The target is DhaM, the phosphoryl donor subunit of dihydroxyacetone kinase from Alicyclobacillus; the sequence shown may represent a single domain. The binder, a 118-residue nanobody, is modelled against a site made of helices, a short strand and neighbouring loops.

Target sequence: MDGAGIVIVSHSGKLSTGLAELLHQVAPNVQVAVASASSETLGTSAESIRSAIFEMPQSHHVIVLFDLGSSLLNAEVALELLDSATQARVHLVDAPLVEGAVAAAVALQSGLSWEEAVRQAQSARMTPKIAT

Starting nanobody: QVQLVESGGGLVQAGGSLRLSCAASRSDASIISAGWYRQAPGKQRELVADILSDGSTNYADSVKGRFTIARDNAKNTAYLQMNSLKPEDTAVYYCNALIRFRTVDDLWGQGTQVTVSS

This is the structural model for those sequences.
Amino acid sequence: MDGAGIVIVSHSGKLSTGLAELLHQVAPNVQVAVASASSETLGTSAESIRSAIFEMPQSHHVIVLFDLGSSLLNAEVALELLDSATQARVHLVDAPLVEGAVAAAVALQSGLSWEEAVRQAQSARMTPKIAT
Amino acid sequence: QVQLVESGGGLVQAGGSLRLSCAASRSDASIISAGWYRQAPGKQRELVADILSDGSTNYADSVKGRFTIARDNAKNTAYLQMNSLKPEDTAVYYCNALIRFRTVDDLWGQGTQVTVSS
């Protein structure tokens, strides 16, 4: 069973909420949660990220996308506080936030595996918005 | 920086065997899933075999019973054992893997030529 969901980590709540709304339009059956990395304290941001991860069923993989490198740091701290079984299901993915999230969500909506969704999110690094 | 390093290709007579290897360049990275693809001249790249994160394997119909994919987590290496080779197996073989270091990344090897003579 390739159950998977997406967690969006951002310094901006408006950014993450707007992106989640976009994902619901293009991928209505894909579970999306948002987490804040706006706090100056790592503990508060890490707890927000942990909470978003636990919104997903324990049988699901979790694809985590983030806006900035400091959000990645917060996500890594959050992962360190999880048990090892949960850590194995959580996947931090370095992709452009908007393009990567759309690619991952569309892949999951189409019934592709979480591994393929990760691959498609990362391929967004190589896809310019202006085609030649 | 993690790279995939391929080895084991070459020229072999029909009926022979080769073993391809694909290794992660860092010991502190781990292979989550891996696969081998091949591309013959004028043809599209096709999946040959893969081994998924749960250990399950898939094979193209044309290689079932002849090829075996395996993963050695201690060596961070995936292997493709190719037996009973046929001229139709001639292609460039590419390793692809999902690798966890800090993030999960999809990586490709540069490819290795396999040539099966009749």

Residues are numbered sequentially along each chain, not by an antibody scheme. All structures and outcomes are model predictions, untested by experiment. Each trial makes substitutions in the nanobody and is compared with the best design so far, initially the starting sequence.

## Trial 1

The substitution p.Thr103Leu replaces a CDR3 threonine that rests against target Leu92 and Asp94. Predicted affinity decreases sharply, and no reliable binding mode emerges. The longer leucine may not fit this space.

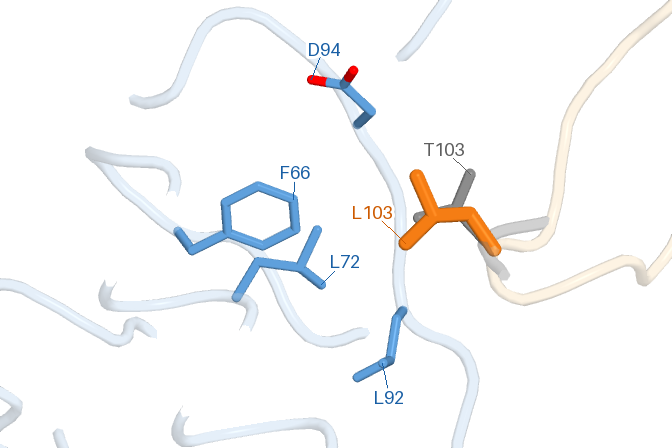
The p.Thr103Leu site, with the old side chain gray, the new one orange, and target residues including Leu92 and Asp94 blue. The close-ups each come from a single predicted structure, whose polar contacts are dashed; the description keeps to bonds found in a majority of the models.

## Trial 2

In CDR3, p.Asp106Phe removes a salt bridge to target Arg119 at a position whose backbone hydrogen-bonds to target Gln122. Computed binding drops steeply, leaving the placement uncertain. Phenylalanine may offer too little polar compensation for the lost pairing.

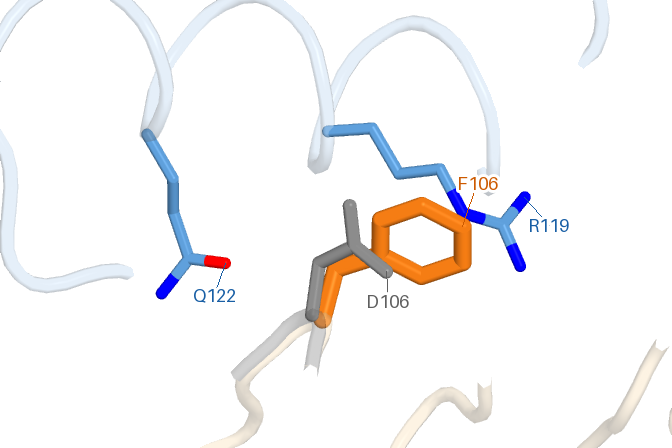
The p.Asp106Phe variant overlaid on the earlier pose, with target Arg119 and Gln122.

## Trial 3

CDR3 Leu98, which lies against target Glu115 and Arg119, undergoes p.Leu98Ile. The variant underperforms in silico and has no dependable pose. The two residues are isomers, so shape probably matters here.

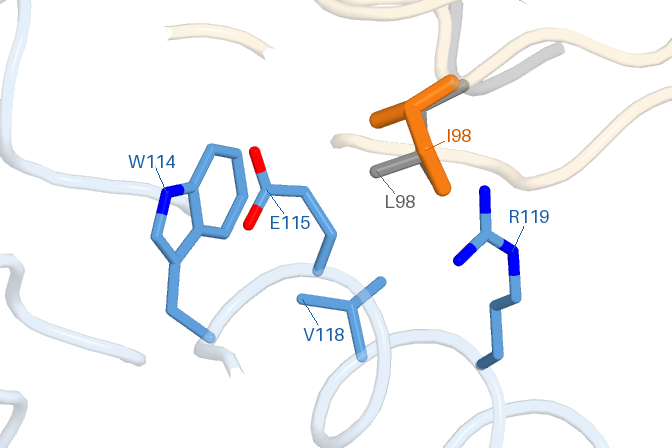
The p.Leu98Ile site beside target Glu115 and Arg119.

## Trial 4

This trial pairs p.Thr103Phe, beside target Leu92 and Asp94, with p.Asp105Arg, where the CDR3 aspartate hydrogen-bonds to target Gln122 and salt-bridges target Arg125. The modelled interaction gets much weaker, with no settled orientation. Crowding at 103, repulsion from Arg125, or both could be responsible.

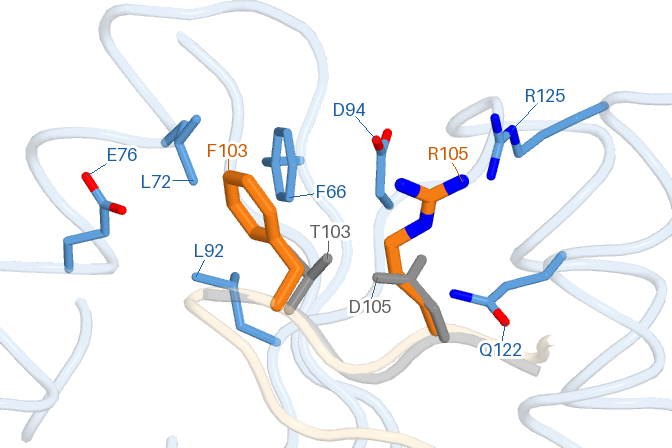
The p.Thr103Phe and p.Asp105Arg sites, with target Leu92, Asp94, Gln122 and Arg125.

## Trial 5

In CDR2, p.Leu52Tyr replaces a leucine that only grazes target Glu115. Predicted affinity increases, and the substitution is kept. Tyrosine brushes target Ser113 and Glu115, while binder Ser53 gains a backbone hydrogen bond to Glu115 and binder Val104 loses contact with target Val118. The benefit may come indirectly, from better seating of CDR2.

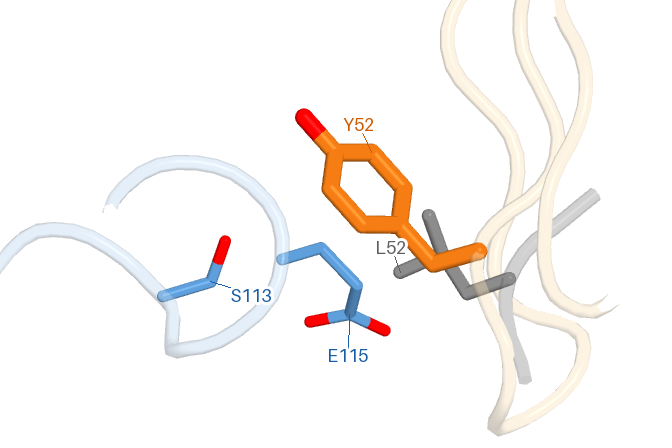
The p.Leu52Tyr site near target Ser113 and Glu115.

## Trial 6

Next, p.Asp106Pro replaces the aspartate that engages target Arg119 and Gln122. It is predicted to be very harmful, and the nanobody's position becomes unclear. Proline restricts the backbone and lacks an amide hydrogen, which may disrupt the bond to Gln122.

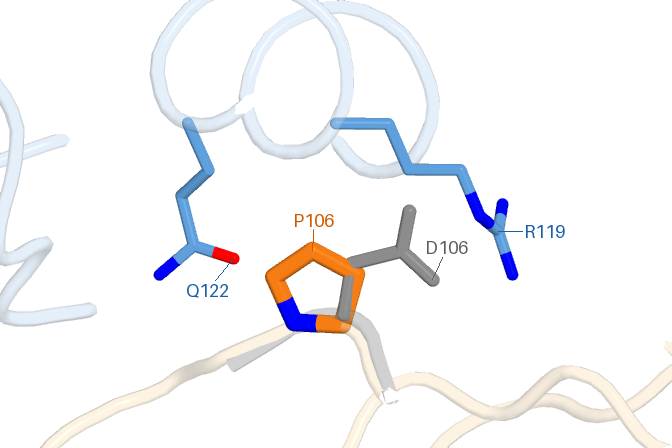
The p.Asp106Pro variant overlaid on the earlier pose, with target Arg119 and Gln122.

## Trial 7

CDR1 Ile32 leans on target Trp114 and is changed by p.Ile32Met. Computed binding goes up, so methionine is carried forward. It still touches Trp114, and binder Arg100 trades a hydrogen bond to target His91 for one to the backbone of target Gln87. Flexible methionine may fit the indole ring better.

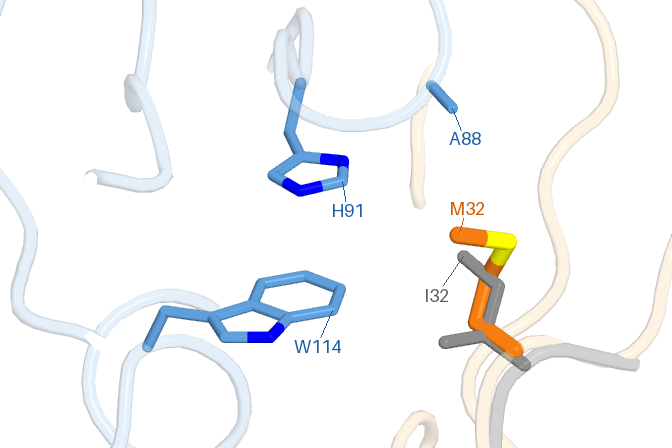
The p.Ile32Met site, with target Ala88, His91 and Trp114.

## Trial 8

Here p.Ser33Asn alters a CDR1 serine hydrogen-bonded to target Arg119, and p.Tyr52Phe alters the tyrosine skimming target Ser113 and Glu115. The pair underperforms badly in silico. Asn33 keeps the Arg119 bond, Phe52 presses against Glu115, and binder Val104 regains target Val118, but binder Ser53 loses a hydrogen bond to target Trp114. These modest shifts do not readily explain so large a decline.

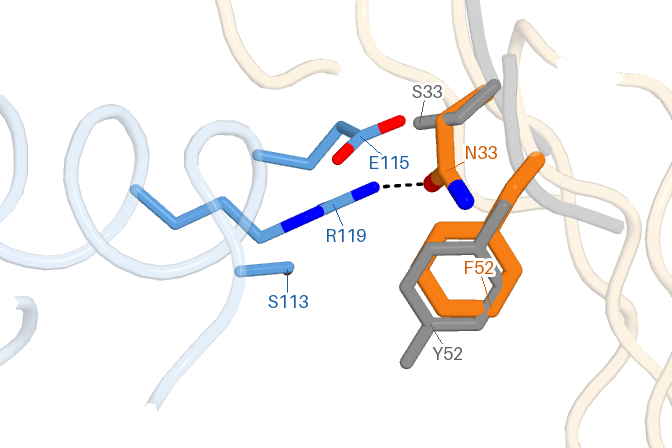
The p.Ser33Asn and p.Tyr52Phe sites, with target Ser113, Glu115 and Arg119.

## Trial 9

With p.Leu98Phe, a ring replaces the leucine now nestled against target Trp114, Glu115 and Arg119. Predicted affinity decreases greatly, and no convincing complex forms. Together with the isoleucine result, this suggests a space closely matched to leucine.

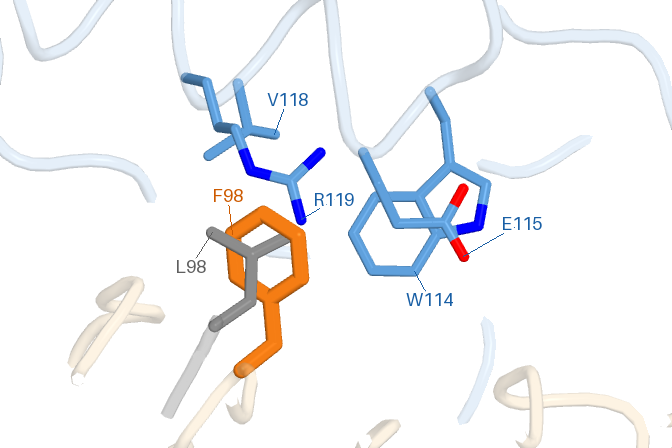
The p.Leu98Phe site among target Trp114, Glu115, Val118 and Arg119.

## Trial 10

CDR2 Ser53 hydrogen-bonds to target Trp114 and Glu115, and p.Ser53Glu makes it longer and acidic. The modelled interaction gets weaker. Glutamate lies against Trp114 and retains only the backbone bond to Glu115, so losing the hydroxyl's bonds is the likely cost.

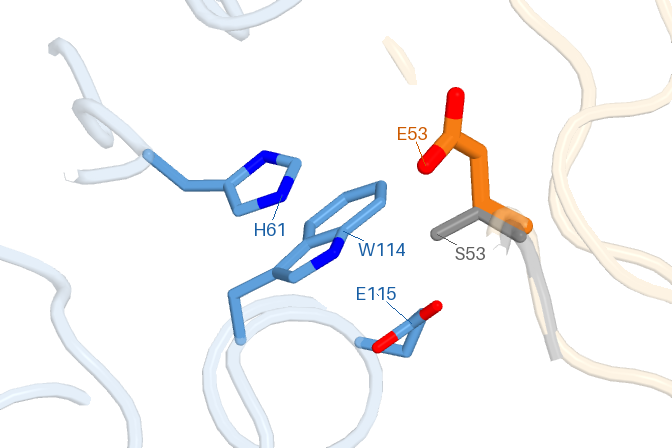
The p.Ser53Glu site, with target His61, Trp114 and Glu115.

## Trial 11

The substitution p.Asp106Trp replaces the aspartate contacting target Arg119 and Gln122. This variant outperforms in silico and becomes the best design so far. Tryptophan covers target Glu115, Val118 and Arg119, hydrogen-bonds to the Glu115 backbone, and preserves the backbone bond to Gln122. Its broad ring and NH donor, which phenylalanine lacks, probably outweigh the lost salt bridge.

Elsewhere, binder Arg100 and Val104 recover target His91 and Val118, respectively. Binder Ser33 and Leu98 release target Arg119, and Val104 loses a backbone bond to target Gln122.

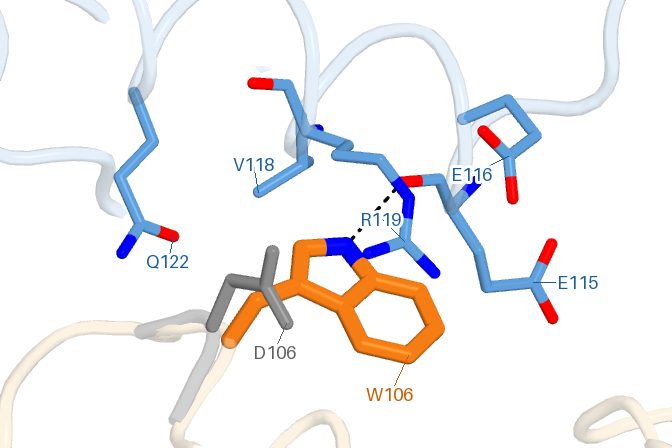
The p.Asp106Trp site, with target Glu115, Val118, Arg119 and Gln122.

## Trial 12

This trial combines p.Ser56Thr, at a CDR2 position without lasting target contact, and p.Thr103Val, where threonine now touches only target Leu92. The pair is predicted to be helpful, and both are retained. Thr56 makes no stable contact either, while Val103 meets target Leu92 and Asp94. Valine offers threonine's compact shape with a nonpolar surface, a plausible benefit, although neither substitution is tested alone.

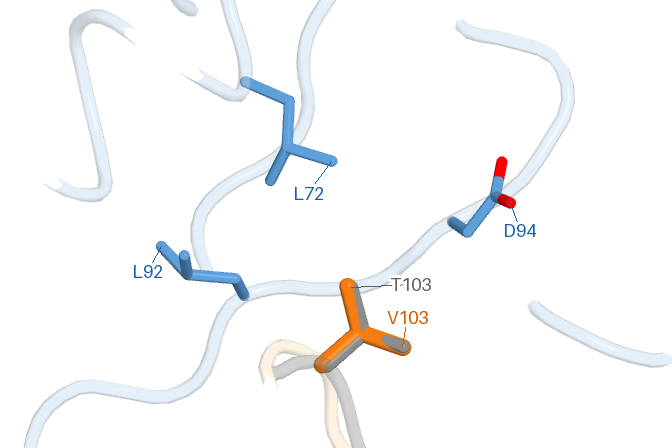
The p.Thr103Val site, with target Leu72, Leu92 and Asp94.

## Trial 13

In p.Ser53Leu, the serine bonded to target Trp114 and Glu115 becomes hydrophobic. Computed binding goes down markedly, without a trustworthy pose. Leucine cannot reproduce the hydroxyl's bonds and may be too bulky.

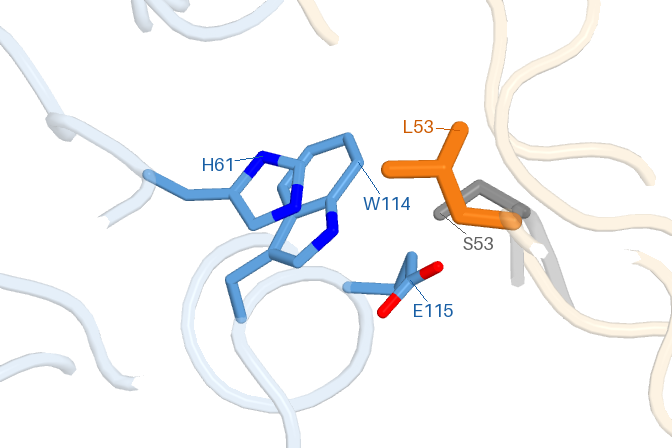
The p.Ser53Leu variant overlaid on the earlier pose, with target Trp114 and Glu115.

## Trial 14

With p.Ser53Met, a flexible side chain replaces the same serine beside target Trp114 and Glu115. Predicted affinity decreases substantially, and the binding mode is unresolved. Flexibility apparently cannot make up for a small hydroxyl group.

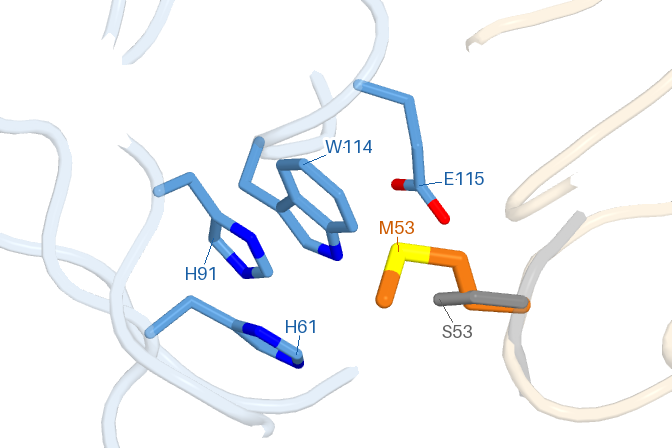
The p.Ser53Met variant overlaid on the earlier pose, with target Trp114 and Glu115.

## Trial 15

Here p.Ser33Asp changes a serine now in faint contact with target Glu115. Alongside it, p.Tyr52Ser removes a tyrosine that now lies against target Glu115 and Glu116 and hydrogen-bonds to the latter. The modelled interaction gets far weaker. Asp33 brings negative charge against Glu115, Ser52 loses steady contact, and binder Ser53 gives up its bond to target Trp114 and its backbone bond to Glu115. Repulsion and lost packing may both contribute.

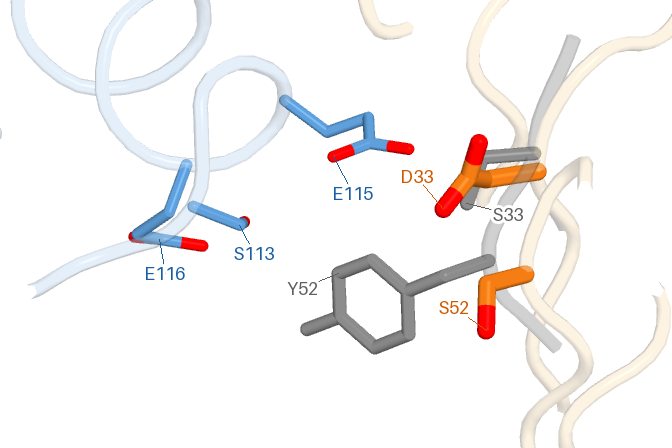
The p.Ser33Asp and p.Tyr52Ser sites, with target Ser113, Glu115 and Glu116.

## Trial 16

At the base of CDR3, p.Asn96Tyr replaces an asparagine hydrogen-bonded to target Arg119. It is predicted to be highly harmful, yielding no reliable placement. The ring may be too large to preserve that bond.

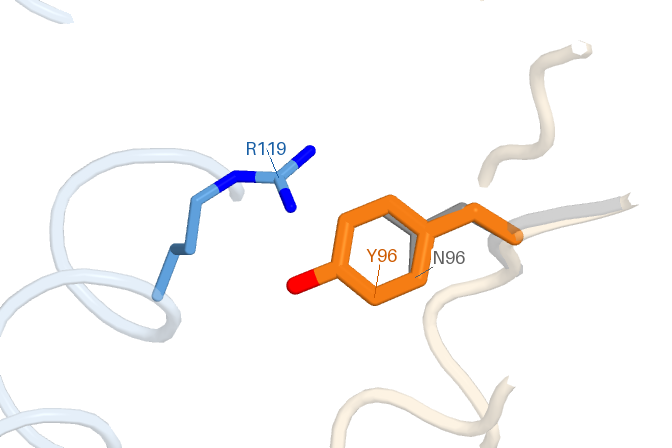
The p.Asn96Tyr variant overlaid on the earlier pose, with target Arg119.

## Trial 17

Two CDR2 neighbours change: p.Tyr52Ile, against target Glu115 and Glu116, and p.Ser53Asp, bonded to target Trp114 and Glu115. Computed binding goes down heavily. Ile52 only skims Glu115, and binder Asp105 loses its hydrogen bond to target Gln122. Asp53 touches Trp114 and keeps the backbone bond, but places like charge near Glu115. Repulsion and lost bonds are plausible, inseparable causes.

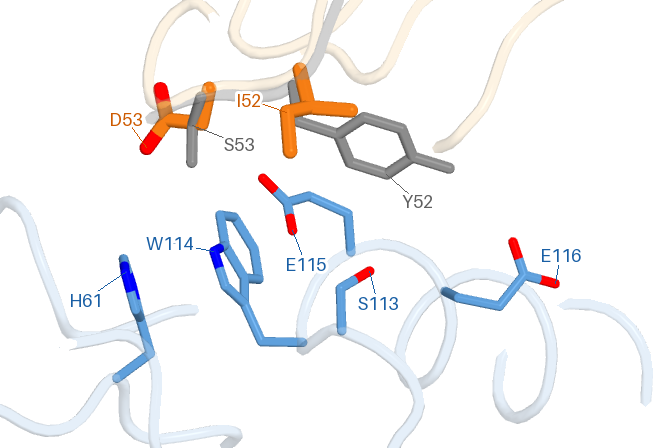
The p.Tyr52Ile and p.Ser53Asp sites, with target Trp114, Glu115 and Glu116.

## Trial 18

The substitution p.Ser53Tyr replaces the partner of target Trp114 and Glu115, while p.Asp105Arg replaces that of target Gln122 and Arg125. The variant underperforms severely in silico, and its orientation is uncertain. Bulk at 53 or charge reversal at 105 could be to blame.

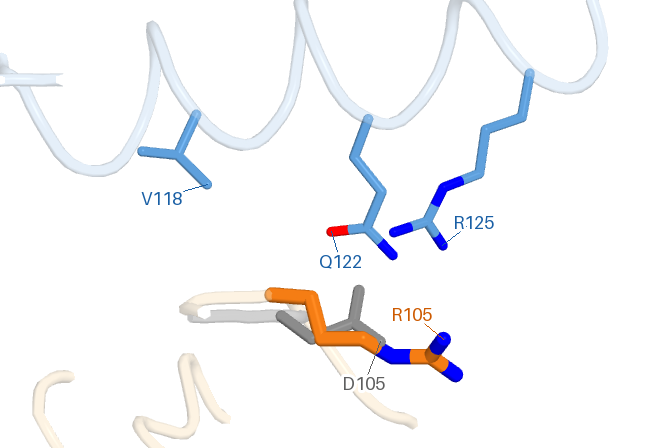
The p.Asp105Arg site, with target Val118, Gln122 and Arg125.

## The final design and the target's preferences

The best design overall comes from trial 12 and carries p.Ile32Met, p.Leu52Tyr, p.Ser56Thr, p.Thr103Val and p.Asp106Trp. Its interface is confidently modelled, and its predicted affinity is far higher than that of the starting design.

Final nanobody: QVQLVESGGGLVQAGGSLRLSCAASRSDASIMSAGWYRQAPGKQRELVADIYSDGTTNYADSVKGRFTIARDNAKNTAYLQMNSLKPEDTAVYYCNALIRFRVVDWLWGQGTQVTVSS

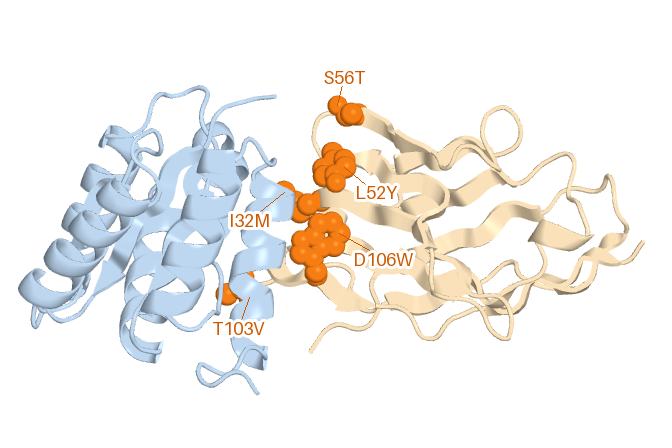
The final complex, with the target pale blue, the binder pale orange and substituted side chains as orange spheres.

Along the target helix spanning Trp114 to Arg125, the predictions favor methionine at binder position 32, leucine at 98 and tryptophan at 106 for packing. They also favor binder Tyr52 reaching target Glu116, a small serine at 53 bonding to target Trp114 and Glu115, and binder Asn96 meeting target Arg119.

At the target strand, they favor a compact residue such as valine at binder position 103, next to Val104, whose backbone pairs with target Leu92. Binder Arg100 bonds to target Gln87, Val90 and His91, while binder Arg102 and Asp105 form salt bridges with target Glu76 and Arg125, respectively. Positions 100, 102 and 104 are never varied, so their preferences remain unknown.

The predictions disfavor larger side chains at binder positions 53, 96 and 103, isoleucine or phenylalanine at 98, and phenylalanine or proline at 106. Acidic residues facing target Glu115 and arginine facing target Arg125 also appear best avoided, although that evidence comes mostly from paired substitutions.